Fitting a minibinder to an IS200-like transposase domain

How does a small protein hold on to a surface that is part strand, part helix and part loop? Such a site asks for backbone hydrogen bonds, cover for greasy side chains and partners for charges, all at once. Our target was a transposase IS200-like domain-containing protein from Pedobacter, and our binder had 66 residues. Every structure and binding effect here was computed, and none was measured.

The target sequence was: MNTRKSIRLPDYDYSQAGEYFITICVNNRLNRLGEISDGKNILSVEGKIVDKWIVQLTEKFQTISIDDYIIMPNHIHLIIEIIHQNENQPSEIDKEEDHEKWRIARSKMLLPKIINYLKSNSSIEINRLNNEIGNKFWQPNYYEHIVRNEKEHLNISFYIENNPATWEEDRFNQPT

The starting binder was: MDYISIDKLTKEQFKELAKKGAKLMEKKRKEREENGETQKEMILKMTDEEFDLYMILQFYKAIYGQ

Co-folded model of the target and the binder:
């Protein structure tokens, strides 16, 4: 019945609910969150604090779910799903007009709020624990990708779930 | 900027940066083997620009399964 050609649009509509692959890195790439031992991720006290605040995300933001995540020694990966609240979001705010301005503004409305909540609360608690009040625990930016389809979701989930092995293996086997 | 969006890259730009990241990591792998350095030590020594390429490569591998 509906003949929309969604497969012809490589661009994802940021204004709709969706899935986001997020990576947040510890400042200076320091291994503050734990270590990998025998292919297993062993969280530090700071890593456990981060884990707590990741779990709290769905308590704070009732319109999201965390589909998959991992805490690595110096960064975290998450798949964050924003669950549909409104099916009538303008999918095509003629994105060539004020495209960059609107995309930036919209991404700052919810996803940046989620990330800021996580970064702010975790860093405040960690810094107090270590008498480092005011320290920049996280890098000021994060890496973001909109998950476009189920195949990407599966690929990203496998990547996340195999990250501890990949972390150690990169020492000897570079991907080409 | 408070985030680095992979989606601001065209598909071709993303692929080219991932290729640069792969070449960078191969170069650093050879240097690590020569010096007996771990990957962890190498990552700590990377510049911010090199680390961005490393992360872009990781995103490419995650998204495309390669």

The binder laid a short strand along target Y142 to E144, and set its third helix against target F21, T23, Y143 and I156. Each variant was compared with the parent, meaning the best design up to that point.

We begin with L44E, in the binder's second helix, where leucine packed against target R29. The variant was predicted to associate more readily, and it became the parent. The binder shifted, bringing its A62 against target I156, while the glutamate only grazed target R29 and N31. An acid may suit this polar loop better than leucine, although no salt bridge appeared.

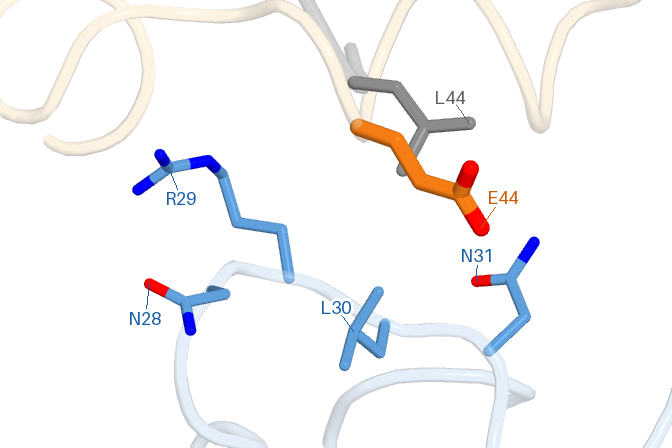
L44E beside target N28, R29, L30 and N31, with the old side chain gray, the new one orange and target residues blue. Only one of the repeated predictions is pictured each time, with dashes for its possible hydrogen bonds; the discussion ignores those that don't recur across predictions.

D52E lengthened an acid in the third helix that hydrogen-bonded to target Y143. It had a neutral influence on predicted binding, and the parent stayed. The glutamate only brushed Y143, suggesting that this hydrogen bond contributed little.

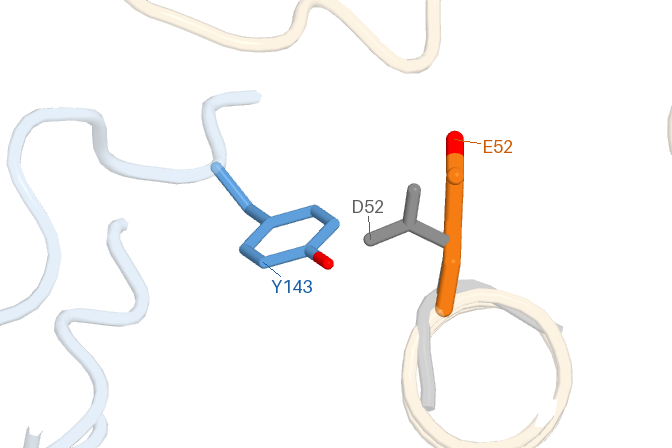
D52E beside target Y143.

I4G/D7K changed the binder's strand and the loop after it. I4 packed on target N141 and Y143 and paired its backbone with Y142 and E144. D7 hydrogen-bonded to target H145 and I146 and formed a salt bridge with R148, though it lay near the acidic E144. The takeaway was that predicted binding deteriorated sharply. Lysine made a salt bridge with E144, but aspartate's bonds were gone, glycine hardly touched the target, and the pose shifted. Flexible glycine probably loosened the strand pairing, though either replacement could have done the damage.

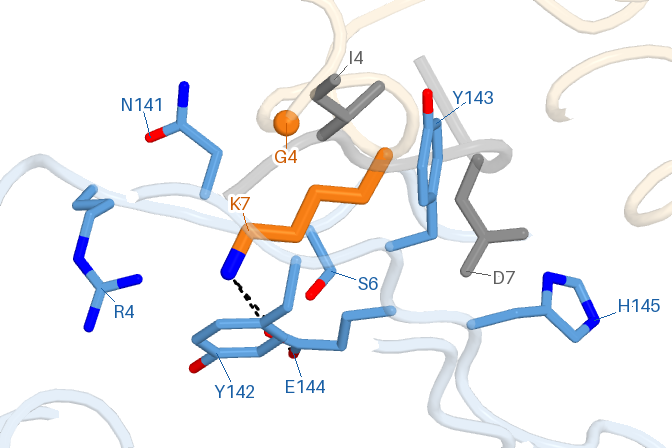
I4G/D7K with target N141, Y142, Y143, E144 and H145.

M1Y replaced the binder's first residue, which grazed target P140. The variant was expected to associate about as readily as the parent, and was not kept. Tyrosine only grazed target N141, so this end of the chain apparently offered a ring little to hold.

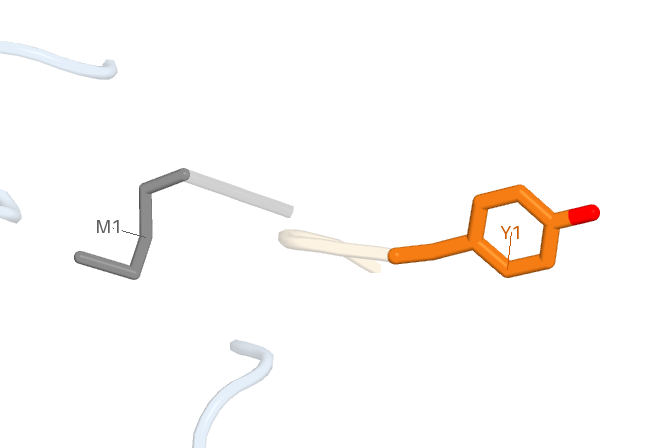
M1Y, with the old binder laid onto the new pose and no target residue near enough to draw.

M25E/R29M took us to the first helix, where binder M25 had no steady contact and binder R29 brushed target E169. The pair strongly disfavored binding in the model. The new methionine packed on target R171 and F172, but the glutamate sat near target D170. Adding an acid and removing a base beside an acidic loop may have caused repulsion, though the two effects were not separated.

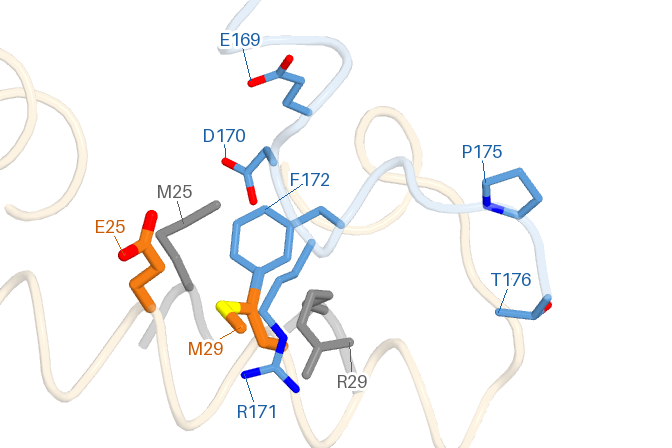
M25E/R29M with target E169, D170, R171 and F172.

In E33R/I63G, binder E33 had no lasting contact, while I63, in the third helix, packed on target H145, E152 and I156 and bonded through its backbone to N155. Here predicted binding deteriorated badly. The complex could not be modelled with confidence, so there were no new contacts to read. Losing isoleucine's packing was a plausible cause, but the charge reversal could also have contributed.

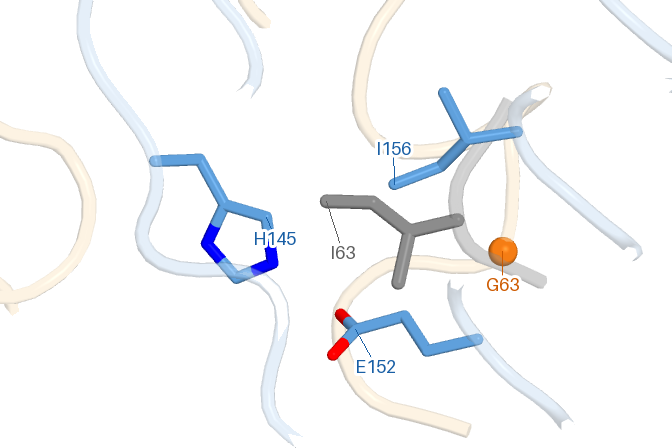
I63G with target H145, E152 and I156.

Q39F replaced a glutamine in the second helix that hydrogen-bonded to the backbone of target E168. The variant was predicted to associate more readily and became the new parent. Phenylalanine packed on target W167 and E168. The pose shifted too, bringing binder K15 and K19 against target P175 and binder L57 against F172. A broad ring against tryptophan, with the added packing elsewhere, probably outweighed the lost hydrogen bond.

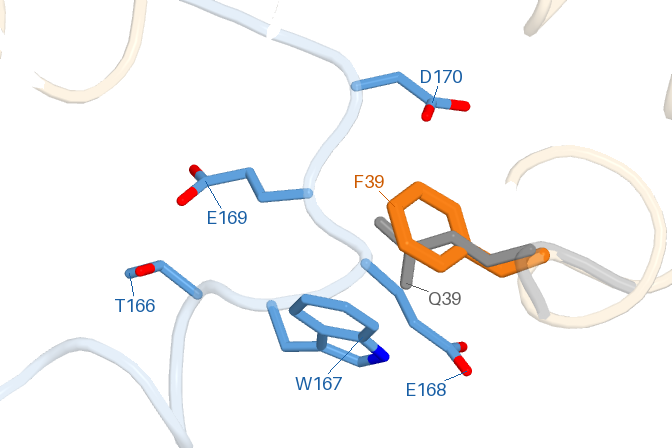
Q39F with target W167, E168, E169 and D170.

K61M removed a charge from the third helix, where lysine packed on target F172. This disfavored predicted binding. Methionine packed on target N173 instead, and binder D2 lost its backbone bond to target Y142. Lysine may have served twice over, its carbon chain covering the ring and its charge suiting an acidic neighborhood.

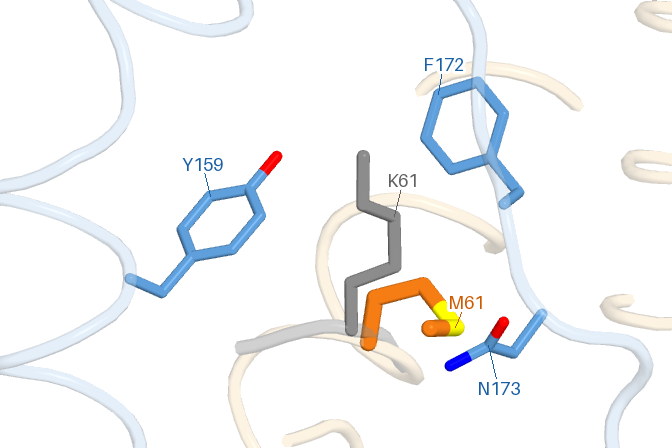
K61M with target Y159, F172 and N173.

A62N enlarged the next binder residue, an alanine tucked against target F21, I156 and Y159. The takeaway was that modelled binding deteriorated. Asparagine hydrogen-bonded to target H77 and N163 and packed on F21, Y159 and I160, but it lost I156, and the binder's contacts with P175 and its D2 backbone bond went too. The new bonds probably did not repay the cost of fitting a larger, polar group into a greasy spot.

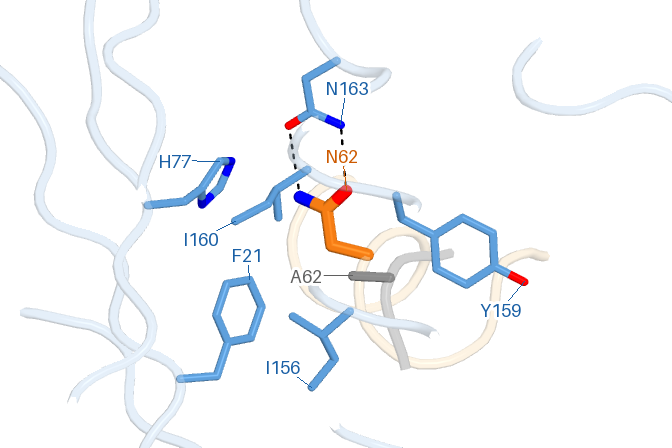
A62N with target F21, H77, I156, Y159, I160 and N163.

F39N/M55Q put amides in place of two hydrophobic binder residues: F39, on target W167 and E168, and M55, on target C25, H75 and Y143. The variant was predicted to associate far less readily. Asparagine bonded to the W167 backbone, glutamine kept only Y143, and the binder shifted and lost touch with P175. Giving up nonpolar packing at both sites was the likely cost, in unknown shares.

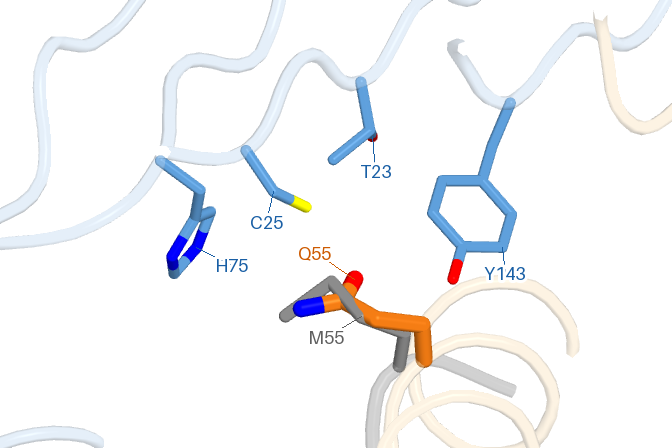
M55Q with target T23, C25, H75 and Y143.

M46F/Y54F changed a binder loop residue whose backbone bonded to target R29, and a third-helix tyrosine that grazed target W167. Together they disfavored binding in the prediction. The backbone bond survived and F54 packed on W167, while the contacts with target P175 were lost. The local contacts did not explain the decline.

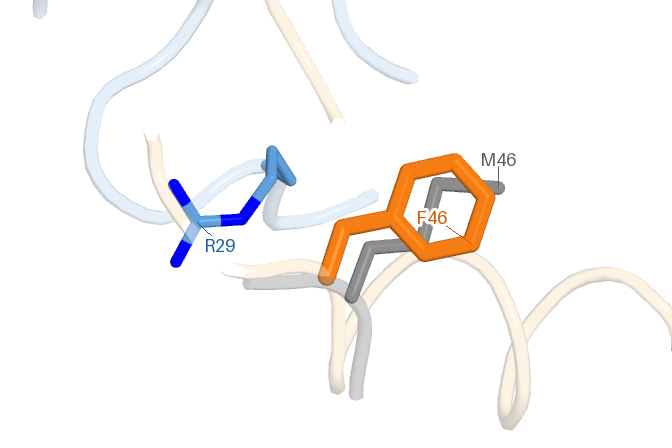
M46F beside target R29.

I63M returned to the isoleucine resting on target H145, E152 and I156. Predicted binding deteriorated. Methionine kept H145, I156 and the backbone bond to N155, but lost E152, and the binder again let go of P175. A flexible, unbranched chain may have filled this space less snugly.

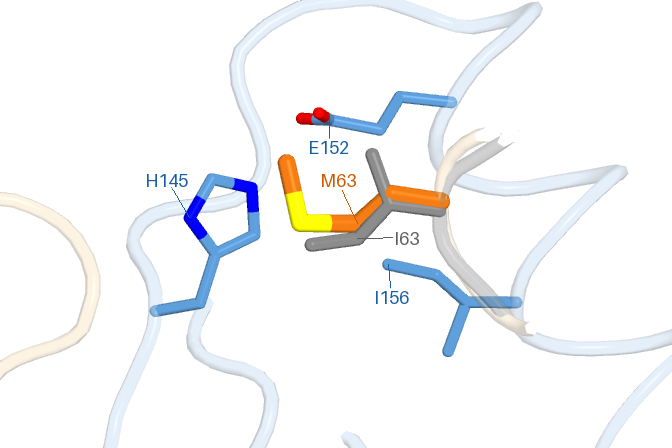
I63M with target H145, E152 and I156.

In I43V/F59E, binder I43 only skimmed target R29 and N74, whereas F59 lay on target F21, T23, Y143 and H145. The variant was expected to associate less readily. Valine skimmed the same residues. Glutamate retained F21 and Y143 and hydrogen-bonded to T23, but lost H145. Burying an acid among aromatic rings seemed the likelier culprit, though it was not tried alone.

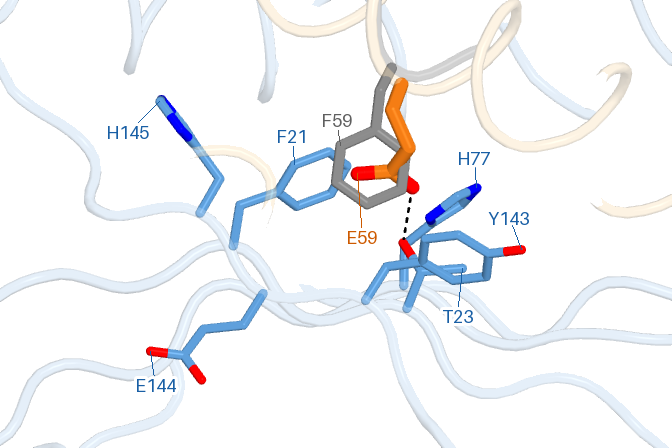
F59E with target F21, T23, Y143 and H145.

K40G removed a second-helix side chain that packed on target N31. Its influence on computed binding was neutral, and the parent stayed. Glycine's backbone bonded to N31, while binder R29 and R32 lost their contacts with target D170. Gain and loss may have roughly cancelled.

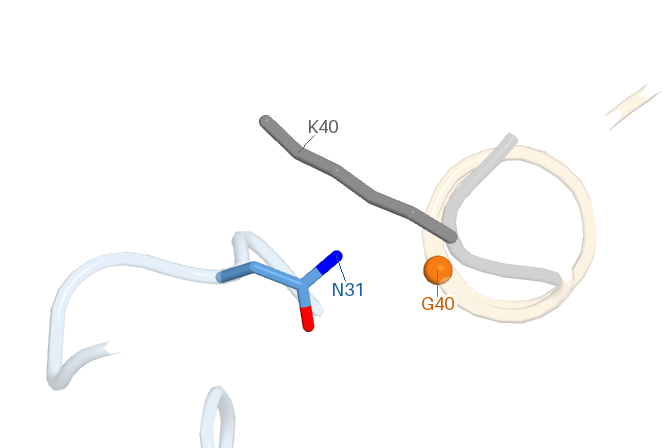
K40G beside target N31.

I63Y put a ring where isoleucine met target H145, E152 and I156. The takeaway was that predicted binding deteriorated steeply. Tyrosine reached target F21 and kept H145, I156 and the N155 bond, but, like methionine, it lost E152. Taken together, the variants here suggested a space that favored a compact, branched side chain.

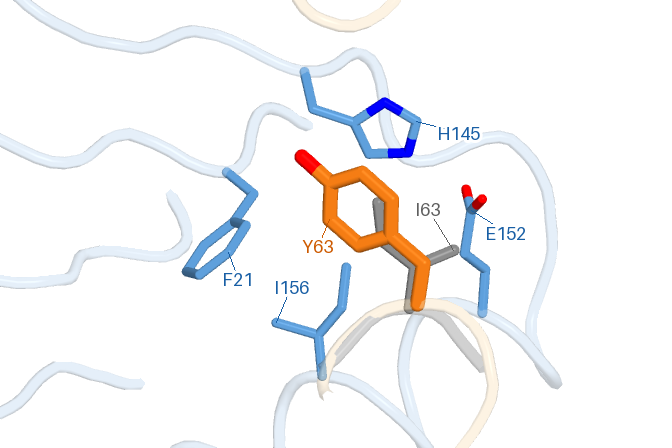
I63Y with target F21, H145, E152 and I156.

M46L/Q66L changed the binder loop residue bonded through its backbone to target R29, and the terminal glutamine, which packed on and hydrogen-bonded to target T176. This variant was predicted to associate more readily, and both replacements passed into the new parent. L46 kept the backbone bond, and L66 made no steady contact. Nothing in those contacts accounted for the gain, and neither replacement could be credited alone.

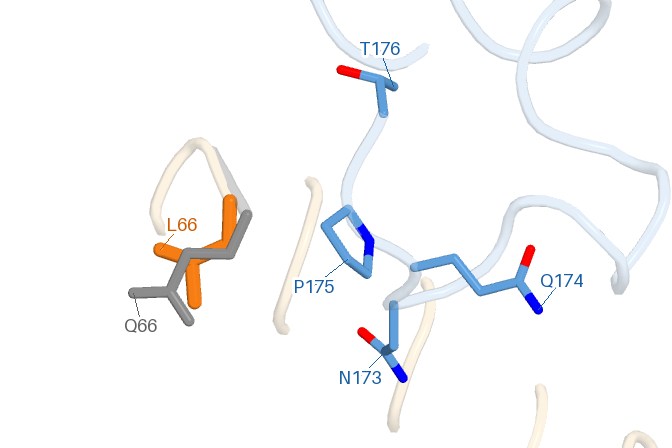
Q66L with target N173, Q174, P175 and T176.

S5N altered a serine in the binder's strand that hydrogen-bonded to target E144. It was neutral for predicted binding and was not carried forward. Asparagine packed on E144 instead, and binder Y3 lost its packing on target Y142. The strand probably depended more on its backbone pairing than on this side chain.

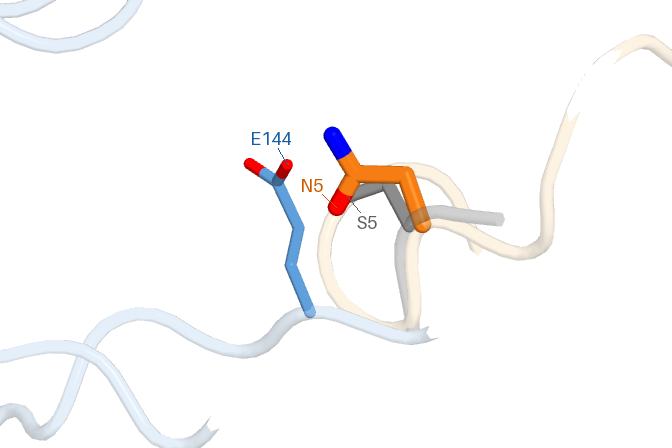
S5N beside target E144.

F39I exchanged the binder's ring on target W167 and E168 for a branched hydrophobic group. Modelled binding deteriorated. Isoleucine only brushed target W167, R171 and F172. Binder I43 moved onto W167, but binder E44 lost the contacts it had by then formed with target L30 and N31. Greasiness alone was apparently not enough, and the ring's reach and flat face seemed to matter.

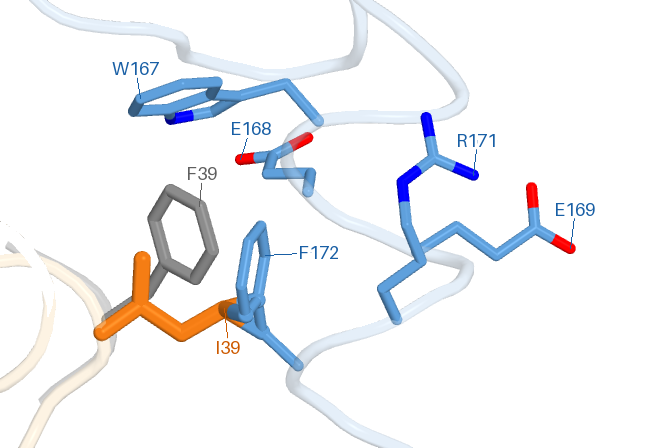
F39I with target W167, E168, R171 and F172.

The best design overall therefore carried Q39F/L44E/M46L/Q66L. It was predicted to bind far better than the start, with a confidently modelled interface.

Its sequence was: MDYISIDKLTKEQFKELAKKGAKLMEKKRKEREENGETFKEMIEKLTDEEFDLYMILQFYKAIYGL

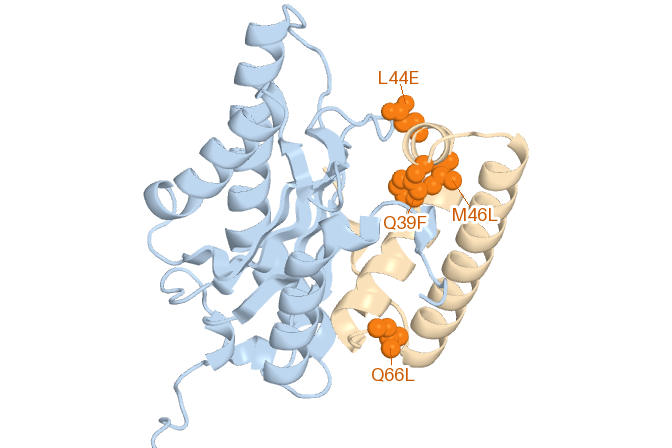
The final complex, with the target pale blue, the binder pale orange and side chains that differ from the start as orange spheres.

So what did this target want? The predictions favored a binder strand paired with target Y142 to E144, retaining I4 and D7, although those two were only changed together. Along the third helix they favored hydrophobic side chains of the proper size: a small alanine at 62 against target F21, I156 and Y159, and a branched isoleucine at 63 against H145, E152 and I156. Paired replacements also pointed, less firmly, to methionine at 55 and phenylalanine at 59 over the target's strands.

Around the target's loops, they favored an aromatic ring at binder position 39 against W167, lysine at 61 against F172, and glutamate at 44 beside L30 and N31. Leucines at 46 and 66 helped as a pair, for unclear reasons, and positions 1, 5, 40 and 52 tolerated the replacements tried.

The predictions argued against polar groups in the hydrophobic contacts, even when they made new hydrogen bonds, and against reshaping position 63. More tentatively, they argued against glycine in the strand and added negative charge near target D170.